Q: An aspartate in a loop of the target, a YrhB domain-containing protein from Streptomyces, meets two heavy-chain loops of this antibody Fv at once. How are edits to the antibody judged?

Target: MIPESRARKIAEEFLAASRKAGEPELAIDWERGRVKSGVLVAPYNSVRFLQTRAPRDQLLDCWPILVDMSTGRARFGLLEERDFWR

Starting antibody: VH: QVQLVQSGAEVKKPGASVKVSCRASGYTSTLFAISWVRQAPGQGLEWMGWITLAWEMGDYSQKLQGRVTMTTDTSTNTVYMELRTLQSDDTAVYYCARLPRRNRRLEDDEGSFVWGQGTTVTVSS VL: DVVMTQSPLSLPVTLGQPASISCRSSQSLLLRDGDSFLNWFQQGPGQSPRRLIYKASNRASGVPDRFSGSGSGTDFTLKISRVEAEDVGVYYCMQSLGKDFTFGGGTKVEIK

In silico complex, binder last:
């Protein structure tokens, strides 16, 4: 099992690599981040939404980043997995 | 041609709870948010809160914190609003309204702010 | 809380004449990009509300050209260039800037 601090770094690097030109600035919401069943669950959204919490700023397709702490592999969660990651 | 269809009228006693449903039809995406708004007889509109369908994440008005819970069912594109510990001043028509969508590409549909038909909730002894 | 104040509370109008409704917010609704997050809704008798204007001046789809919105920051106006019988009802402004939305108290438009 990798330590949580390393898993968090993996999640940050994964998010940064996923951002495309024209997208807003994105950040992980670490206040809602947690480890569950050996997986780091890292929800994210736009920097603006994390600052304002206003509905107009929320991006609705920002599935959380899941880091498998046994392998260090990161991916986005799927909608059908929401009972796990919400 | 998105429509929001709400559950039927309810009559409740003080202290009870009510759960109103709002189902989106004519739309297959789970990428939307629903706002709830109520209107007491002869009065104006009062915003209650909002929730995202897929995330089941939102916020409630400060006045109603602790008494309201919103939940979702993505398999039926339905949002629920439950108001607990009802009092007579909770008598109102309750509306759901779909907020415009936004995604990481900043695409939205600002013109599609759609309201449900309303659900009358009467709280009387 | 952003307080929204509408005037007048009641607006009797003559068919075919212009009408004007004011809305003032306790805080600026203007963002750095130039958009003001102010909406106008109309609620006809016995009906659900319908959005007329978003971002202060943009007409929603299907809204007739006789409706227009103007203003920025804290002071906003809804105008009806020529009132028709179907325009009766209560008009509400609403701020959508914050995490909580707030409505004005409403302006009842009726034909005199």

A: Both the structures and the binding changes are computed predictions, with nothing measured. Each candidate is built on and compared with the reference, the best design so far. Antibody residues carry HC or LC, for heavy or light chain, and unprefixed residues are the target's. Numbering is sequential along each chain.

Q: What does LC Phe37Ser, in CDR-L1, do?

A: Predicted affinity holds steady, so the reference stays. The phenylalanine rests against Arg56, while serine finds no lasting partner. Contacts gained by the heavy chain may offset the loss.

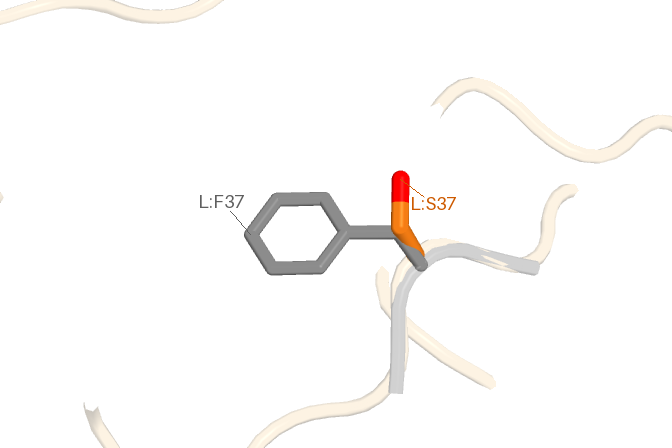
LC Phe37Ser is overlaid on the new pose, old side chain gray and new orange, with no target residue (blue in other close-ups) near enough to draw. These views use one predicted model apiece and draw its polar contacts as dashes; the description keeps to bonds found in a majority of the models.

Q: And HC Phe32Ile with LC Gly98Gln/Lys99Leu?

A: There is little change in predicted affinity, and none is kept. The pose shifts, and in CDR-H1 the isoleucine meets Leu60, Asp61 and Trp63, where phenylalanine only grazes Leu60. In CDR-L3, glutamine loses glycine's faint touch on Arg56, which the leucine now contacts.

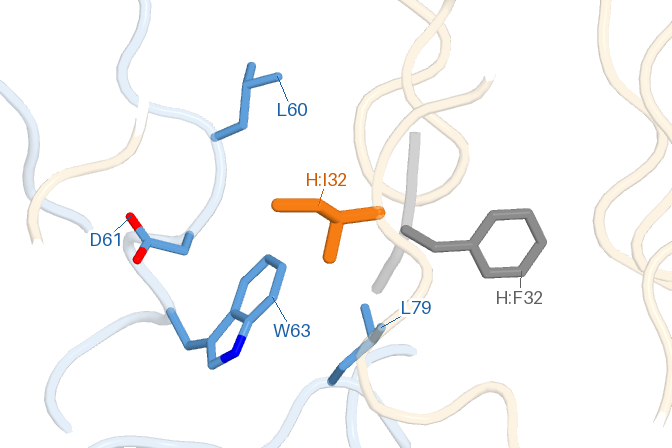
HC Phe32Ile is overlaid on the new pose beside Leu60, Asp61, Trp63 and Leu79.

Q: How does HC Ala54Trp/Arg102Trp fare?

A: Predicted affinity decreases, so both are dropped. HC Arg102, in CDR-H3, hydrogen-bonds to the backbones of Arg56 and Leu60, whereas tryptophan lies against Pro24 and Leu59. In CDR-H2, HC Trp54 trades a backbone bond to Arg82 for contact with Leu79. The packing probably fails to repay the lost bonds, though neither edit is isolated.

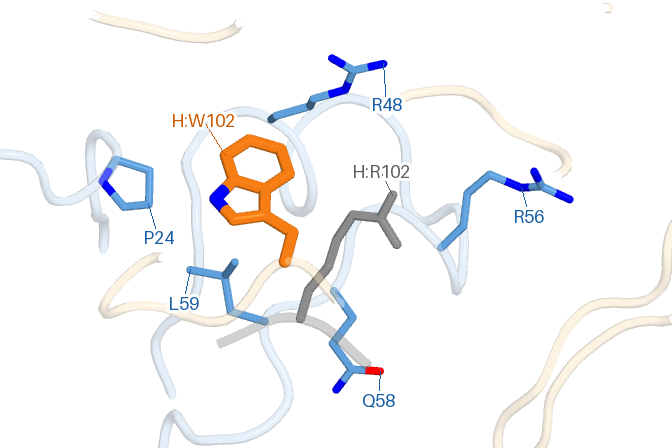
HC Arg102Trp appears with Pro24, Arg48, Arg56, Gln58 and Leu59.

Q: What about HC Phe32Trp/Ala54Tyr?

A: Predicted affinity stays level, and the reference stands. HC Trp32 loses the light touch on Leu60, while HC Tyr54 leans on Leu79 and Arg82 in place of alanine's backbone bond. There seems to be room for a ring there, without evident benefit.

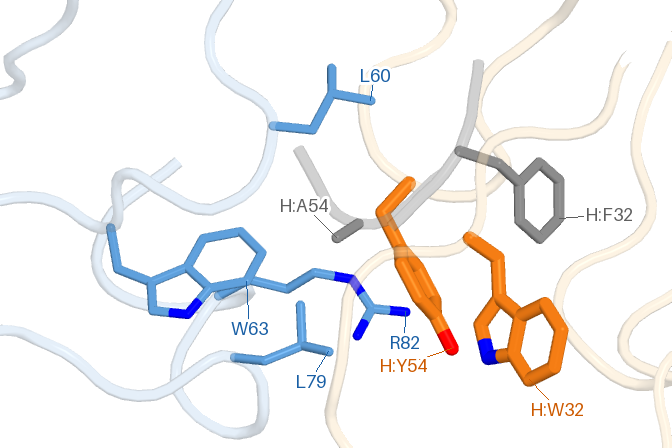
HC Phe32Trp/Ala54Tyr is shown with Leu60, Trp63, Leu79 and Arg82.

Q: What comes of HC Leu53Ile/Leu99Phe with LC Gly98Phe?

A: The combination decreases predicted affinity and is discarded. Neither leucine has a stable target contact beforehand, and the glycine just brushes Arg56. The candidate cannot be placed reliably on the target, so contacts offer no explanation.

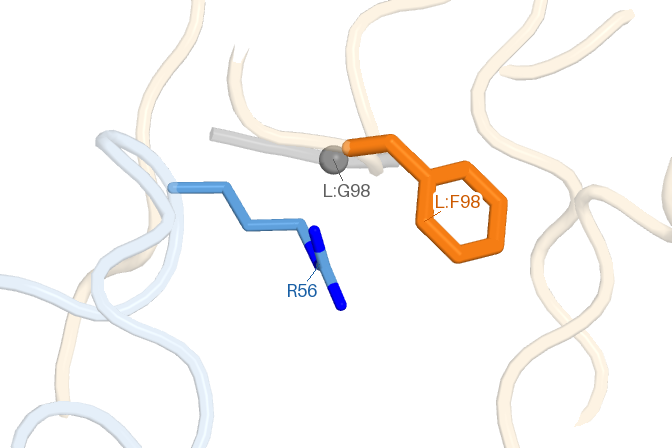
LC Gly98Phe is laid onto the reference pose beside Arg56.

Q: And HC Trp55Val/Arg104Lys?

A: Predicted affinity is about the same, so the pair is not adopted. In CDR-H2, valine gives up tryptophan's packing against Trp63 and Trp85, only skimming Trp85 and Arg86. In CDR-H3, lysine keeps the hydrogen bonds to Tyr44 and Asp61 but loses those to Ser18 and the Glu23 salt bridge. New bonds from HC Arg101 to Pro55 and Gln58 may compensate.

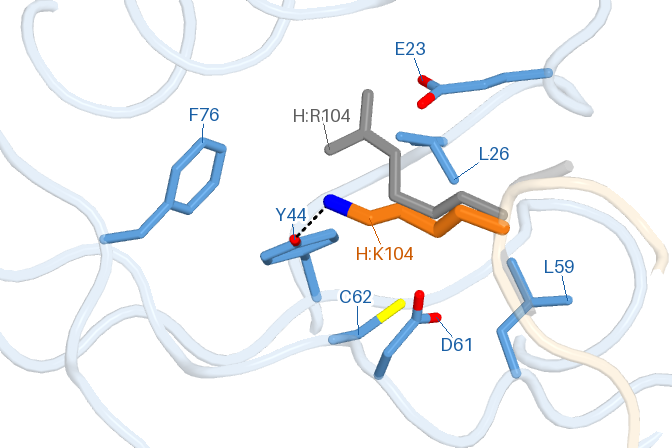
HC Arg104Lys sits among Glu23, Leu26, Tyr44, Asp61 and Cys62.

Q: What does HC Asn103Thr, in CDR-H3, do?

A: It brings a large increase in predicted affinity and becomes the reference. Both side chains lie against Asp61, the loop aspartate. Elsewhere, HC Thr74 gains contact with Arg82, and HC Leu99 with Pro55. The local contacts do not explain so large an effect, but threonine's branched side chain may steady the antibody loop.

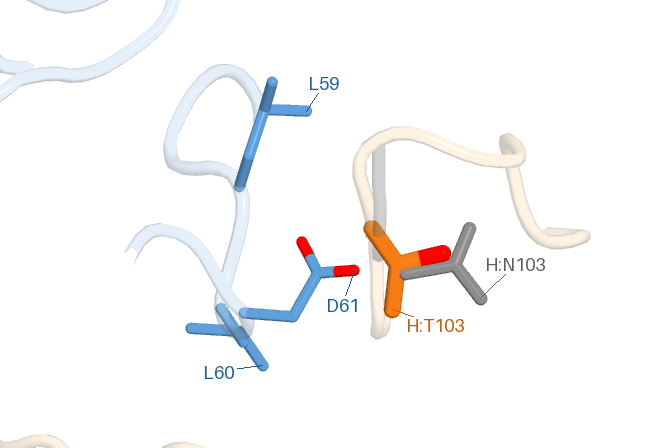
HC Asn103Thr is drawn with Leu59, Leu60 and Asp61.

Q: How about LC Gly98Ile?

A: Predicted affinity decreases, so glycine stays. Its slight contacts with Ala54 and Pro55 vanish, and HC Trp50 parts from Phe49 and Gln58, although LC Asp33 gains a salt bridge to Arg48. Isoleucine may constrain CDR-L3 and disturb the neighbouring fit.

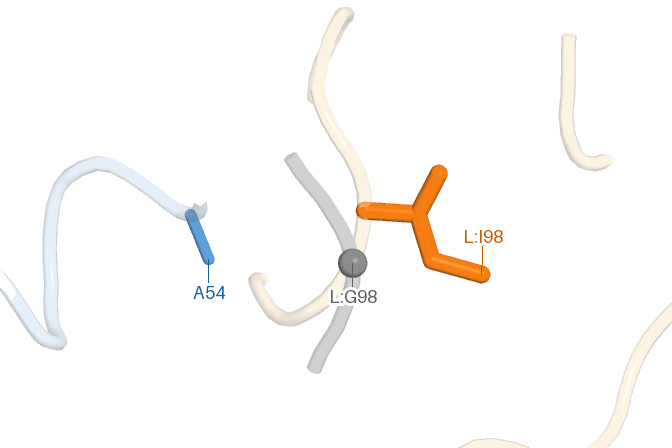
LC Gly98Ile appears beside Ala54.

Q: What happens with HC Trp55Gln/Arg104Tyr?

A: Predicted affinity decreases sharply, and neither is kept. In the reference, the tryptophan contacts Cys62, Trp63, Pro64 and Trp85, while the arginine bonds with Ser18, Glu23, Tyr44 and Asp61. No dependable pose emerges for the candidate. Losing the positive charge beside Glu23 is a plausible cause, but the glutamine could also contribute.

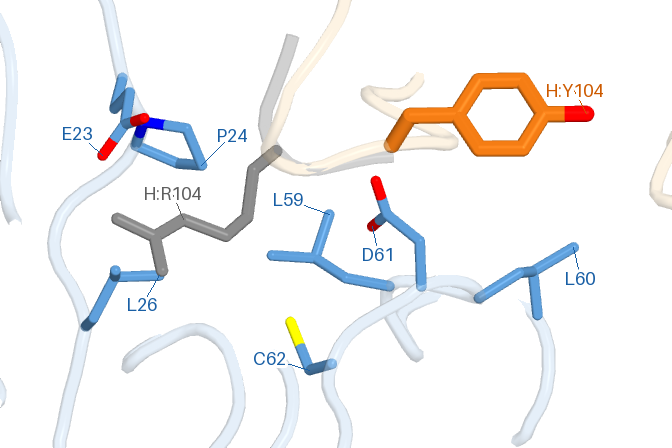
HC Arg104Tyr is shown with Glu23, Pro24, Leu26, Asp61 and Cys62.

Q: And HC Trp55Thr/Met57Trp, both in CDR-H2?

A: Predicted affinity increases, making this the reference. Methionine contacts only Arg32, whereas HC Trp57 spreads across Arg32, Pro43, Asn45, Phe49 and Leu50. HC Thr55 retains just Trp85, and HC Thr52 gains a hydrogen bond to Gln58. The broad indole ring plausibly suits this partly hydrophobic patch, though the credit belongs to the pair.

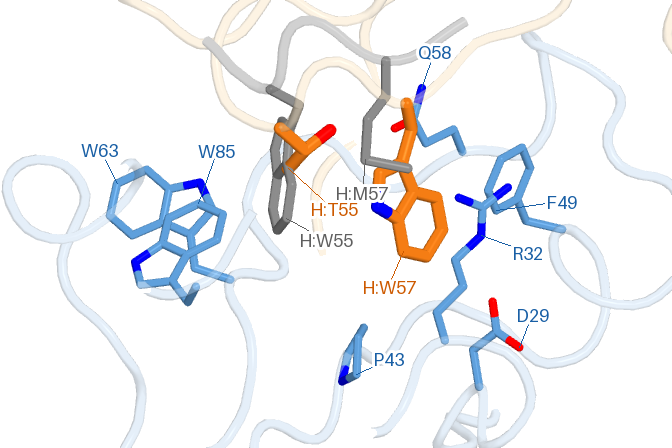
HC Trp55Thr/Met57Trp appears with Asp29, Arg32, Pro43, Phe49, Gln58, Trp63 and Trp85.

Q: What of HC Thr52Asn/Arg104Lys with LC Leu31Asp?

A: Together they increase predicted affinity, and all three carry forward. In CDR-L1, leucine hardly reaches Arg48 and Arg56, but aspartate forms a salt bridge with Arg48. HC Asn52 preserves the bond to Gln58. HC Lys104 keeps its bonds to Tyr44 and Asp61 while losing Ser18 and the Glu23 bridge. The new charge pair may drive the gain, but no candidate separates it out.

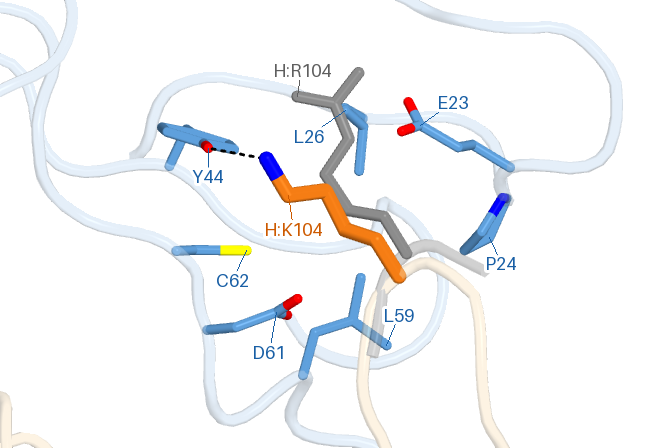
HC Arg104Lys is drawn with Glu23, Pro24, Tyr44, Asp61 and Cys62.

Q: How does HC Glu56Gly with LC Gly98His fare?

A: A large decrease in predicted affinity rules it out. HC Glu56, in CDR-H2, forms a salt bridge with Arg86 that glycine cannot supply. Next door, HC Trp57 leaves Asp29, Tyr44 and Asn45 for Pro64, Trp85 and Arg86. Histidine, like the glycine it replaces, only grazes the target. A loosened CDR-H2 is a reasonable guess, though either edit could matter.

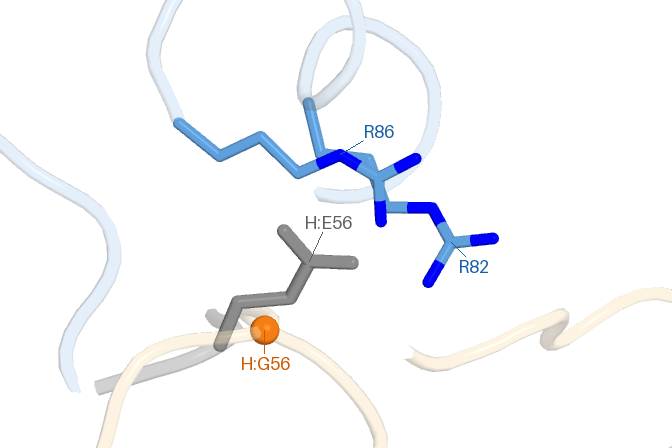
HC Glu56Gly appears with Arg82 and Arg86.

Q: And HC Ala54Ile/Arg102Lys with LC Lys99Arg?

A: Predicted affinity scarcely moves, so the reference remains. Isoleucine reaches Trp63 and Leu79, and its backbone bonds to Arg86 rather than Arg82. HC Lys102 exchanges the bond to Arg56 for a salt bridge with Asp57. LC Arg99 rests on Arg53 just as lysine does.

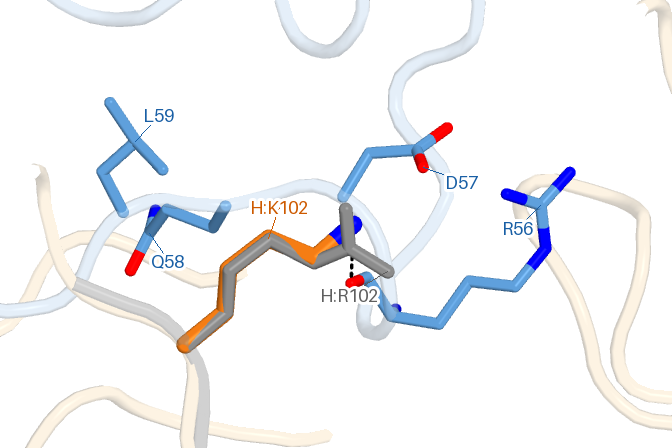
HC Arg102Lys is shown with Arg56, Asp57, Gln58 and Leu59.

Q: What does HC Arg102Lys do alone?

A: It leaves predicted affinity essentially unchanged and is not kept. The same exchange occurs, while the backbone bond to Leu60 and the packing against Asp57 and Leu59 survive. Either long, positive side chain appears to serve.

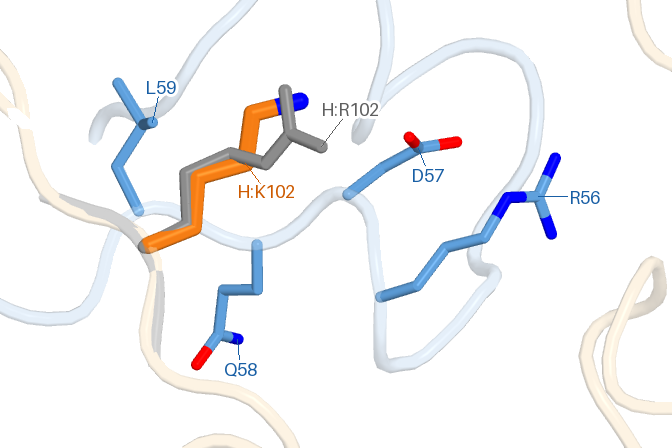
The single edit HC Arg102Lys sits beside Arg56, Asp57, Gln58 and Leu59.

Q: And HC Leu31Phe, in CDR-H1?

A: Predicted affinity is similar, so leucine stays. Both residues lie against Asp61 and Trp63, and the larger ring finds no further partner.

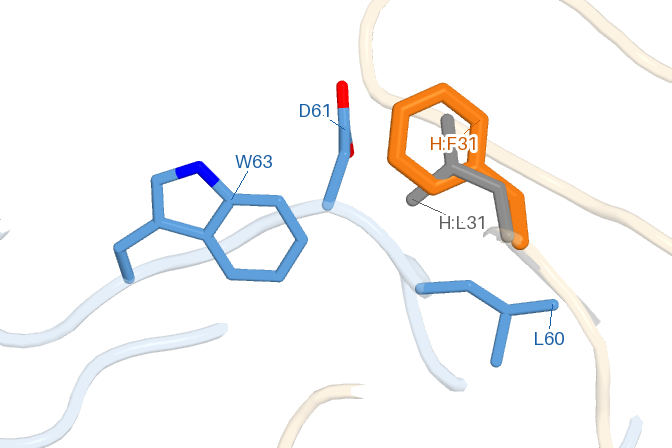
HC Leu31Phe appears with Leu60, Asp61 and Trp63.

Q: Which design comes out best overall?

A: It carries HC Thr52Asn/Trp55Thr/Met57Trp/Asn103Thr/Arg104Lys and LC Leu31Asp. Its predicted affinity is far above the starting antibody's, and its interface is modelled with confidence.

Final antibody: VH: QVQLVQSGAEVKKPGASVKVSCRASGYTSTLFAISWVRQAPGQGLEWMGWINLATEWGDYSQKLQGRVTMTTDTSTNTVYMELRTLQSDDTAVYYCARLPRRTKRLEDDEGSFVWGQGTTVTVSS VL: DVVMTQSPLSLPVTLGQPASISCRSSQSLLDRDGDSFLNWFQQGPGQSPRRLIYKASNRASGVPDRFSGSGSGTDFTLKISRVEAEDVGVYYCMQSLGKDFTFGGGTKVEIK

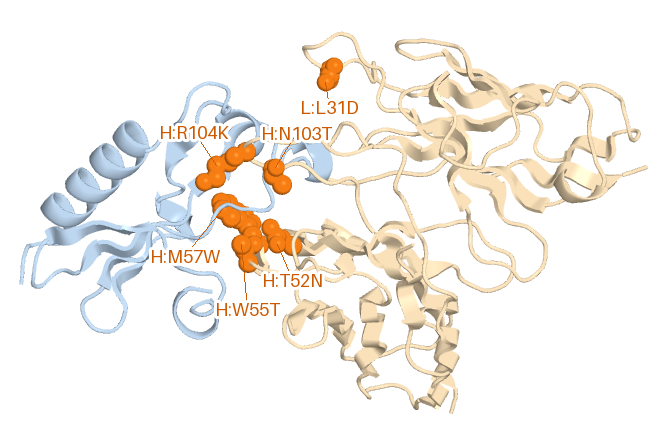
The final complex shows the target in pale blue and the antibody in pale orange, with the changed side chains as orange spheres.

Q: So what does this target want from a binder?

A: The predictions favor a CDR-H3 that follows the target from Arg56 to Cys62. Threonine at HC 103, against Asp61, gives the one gain traceable to a single edit. Its neighbours HC 102 and HC 104 take arginine or lysine, placing positive charge near Asp57 and Glu23 while their backbones bond to Leu60 and Asp61.

In CDR-H2, they favor a broad aromatic at HC 57 over Phe49 and Leu50, paired with a small residue at HC 55, and a hydrogen-bonding side chain at HC 52 for Gln58. Acidic residues at HC 56 and LC 31 match Arg86 and Arg48.

They argue against isoleucine at LC 98, where no candidate improves on glycine. With less certainty, since those edits come in combinations, they also disfavor aromatics at HC 102 or HC 104 and glycine at HC 56. Extra bulk at HC 31, 32 or 54 brings no predicted benefit.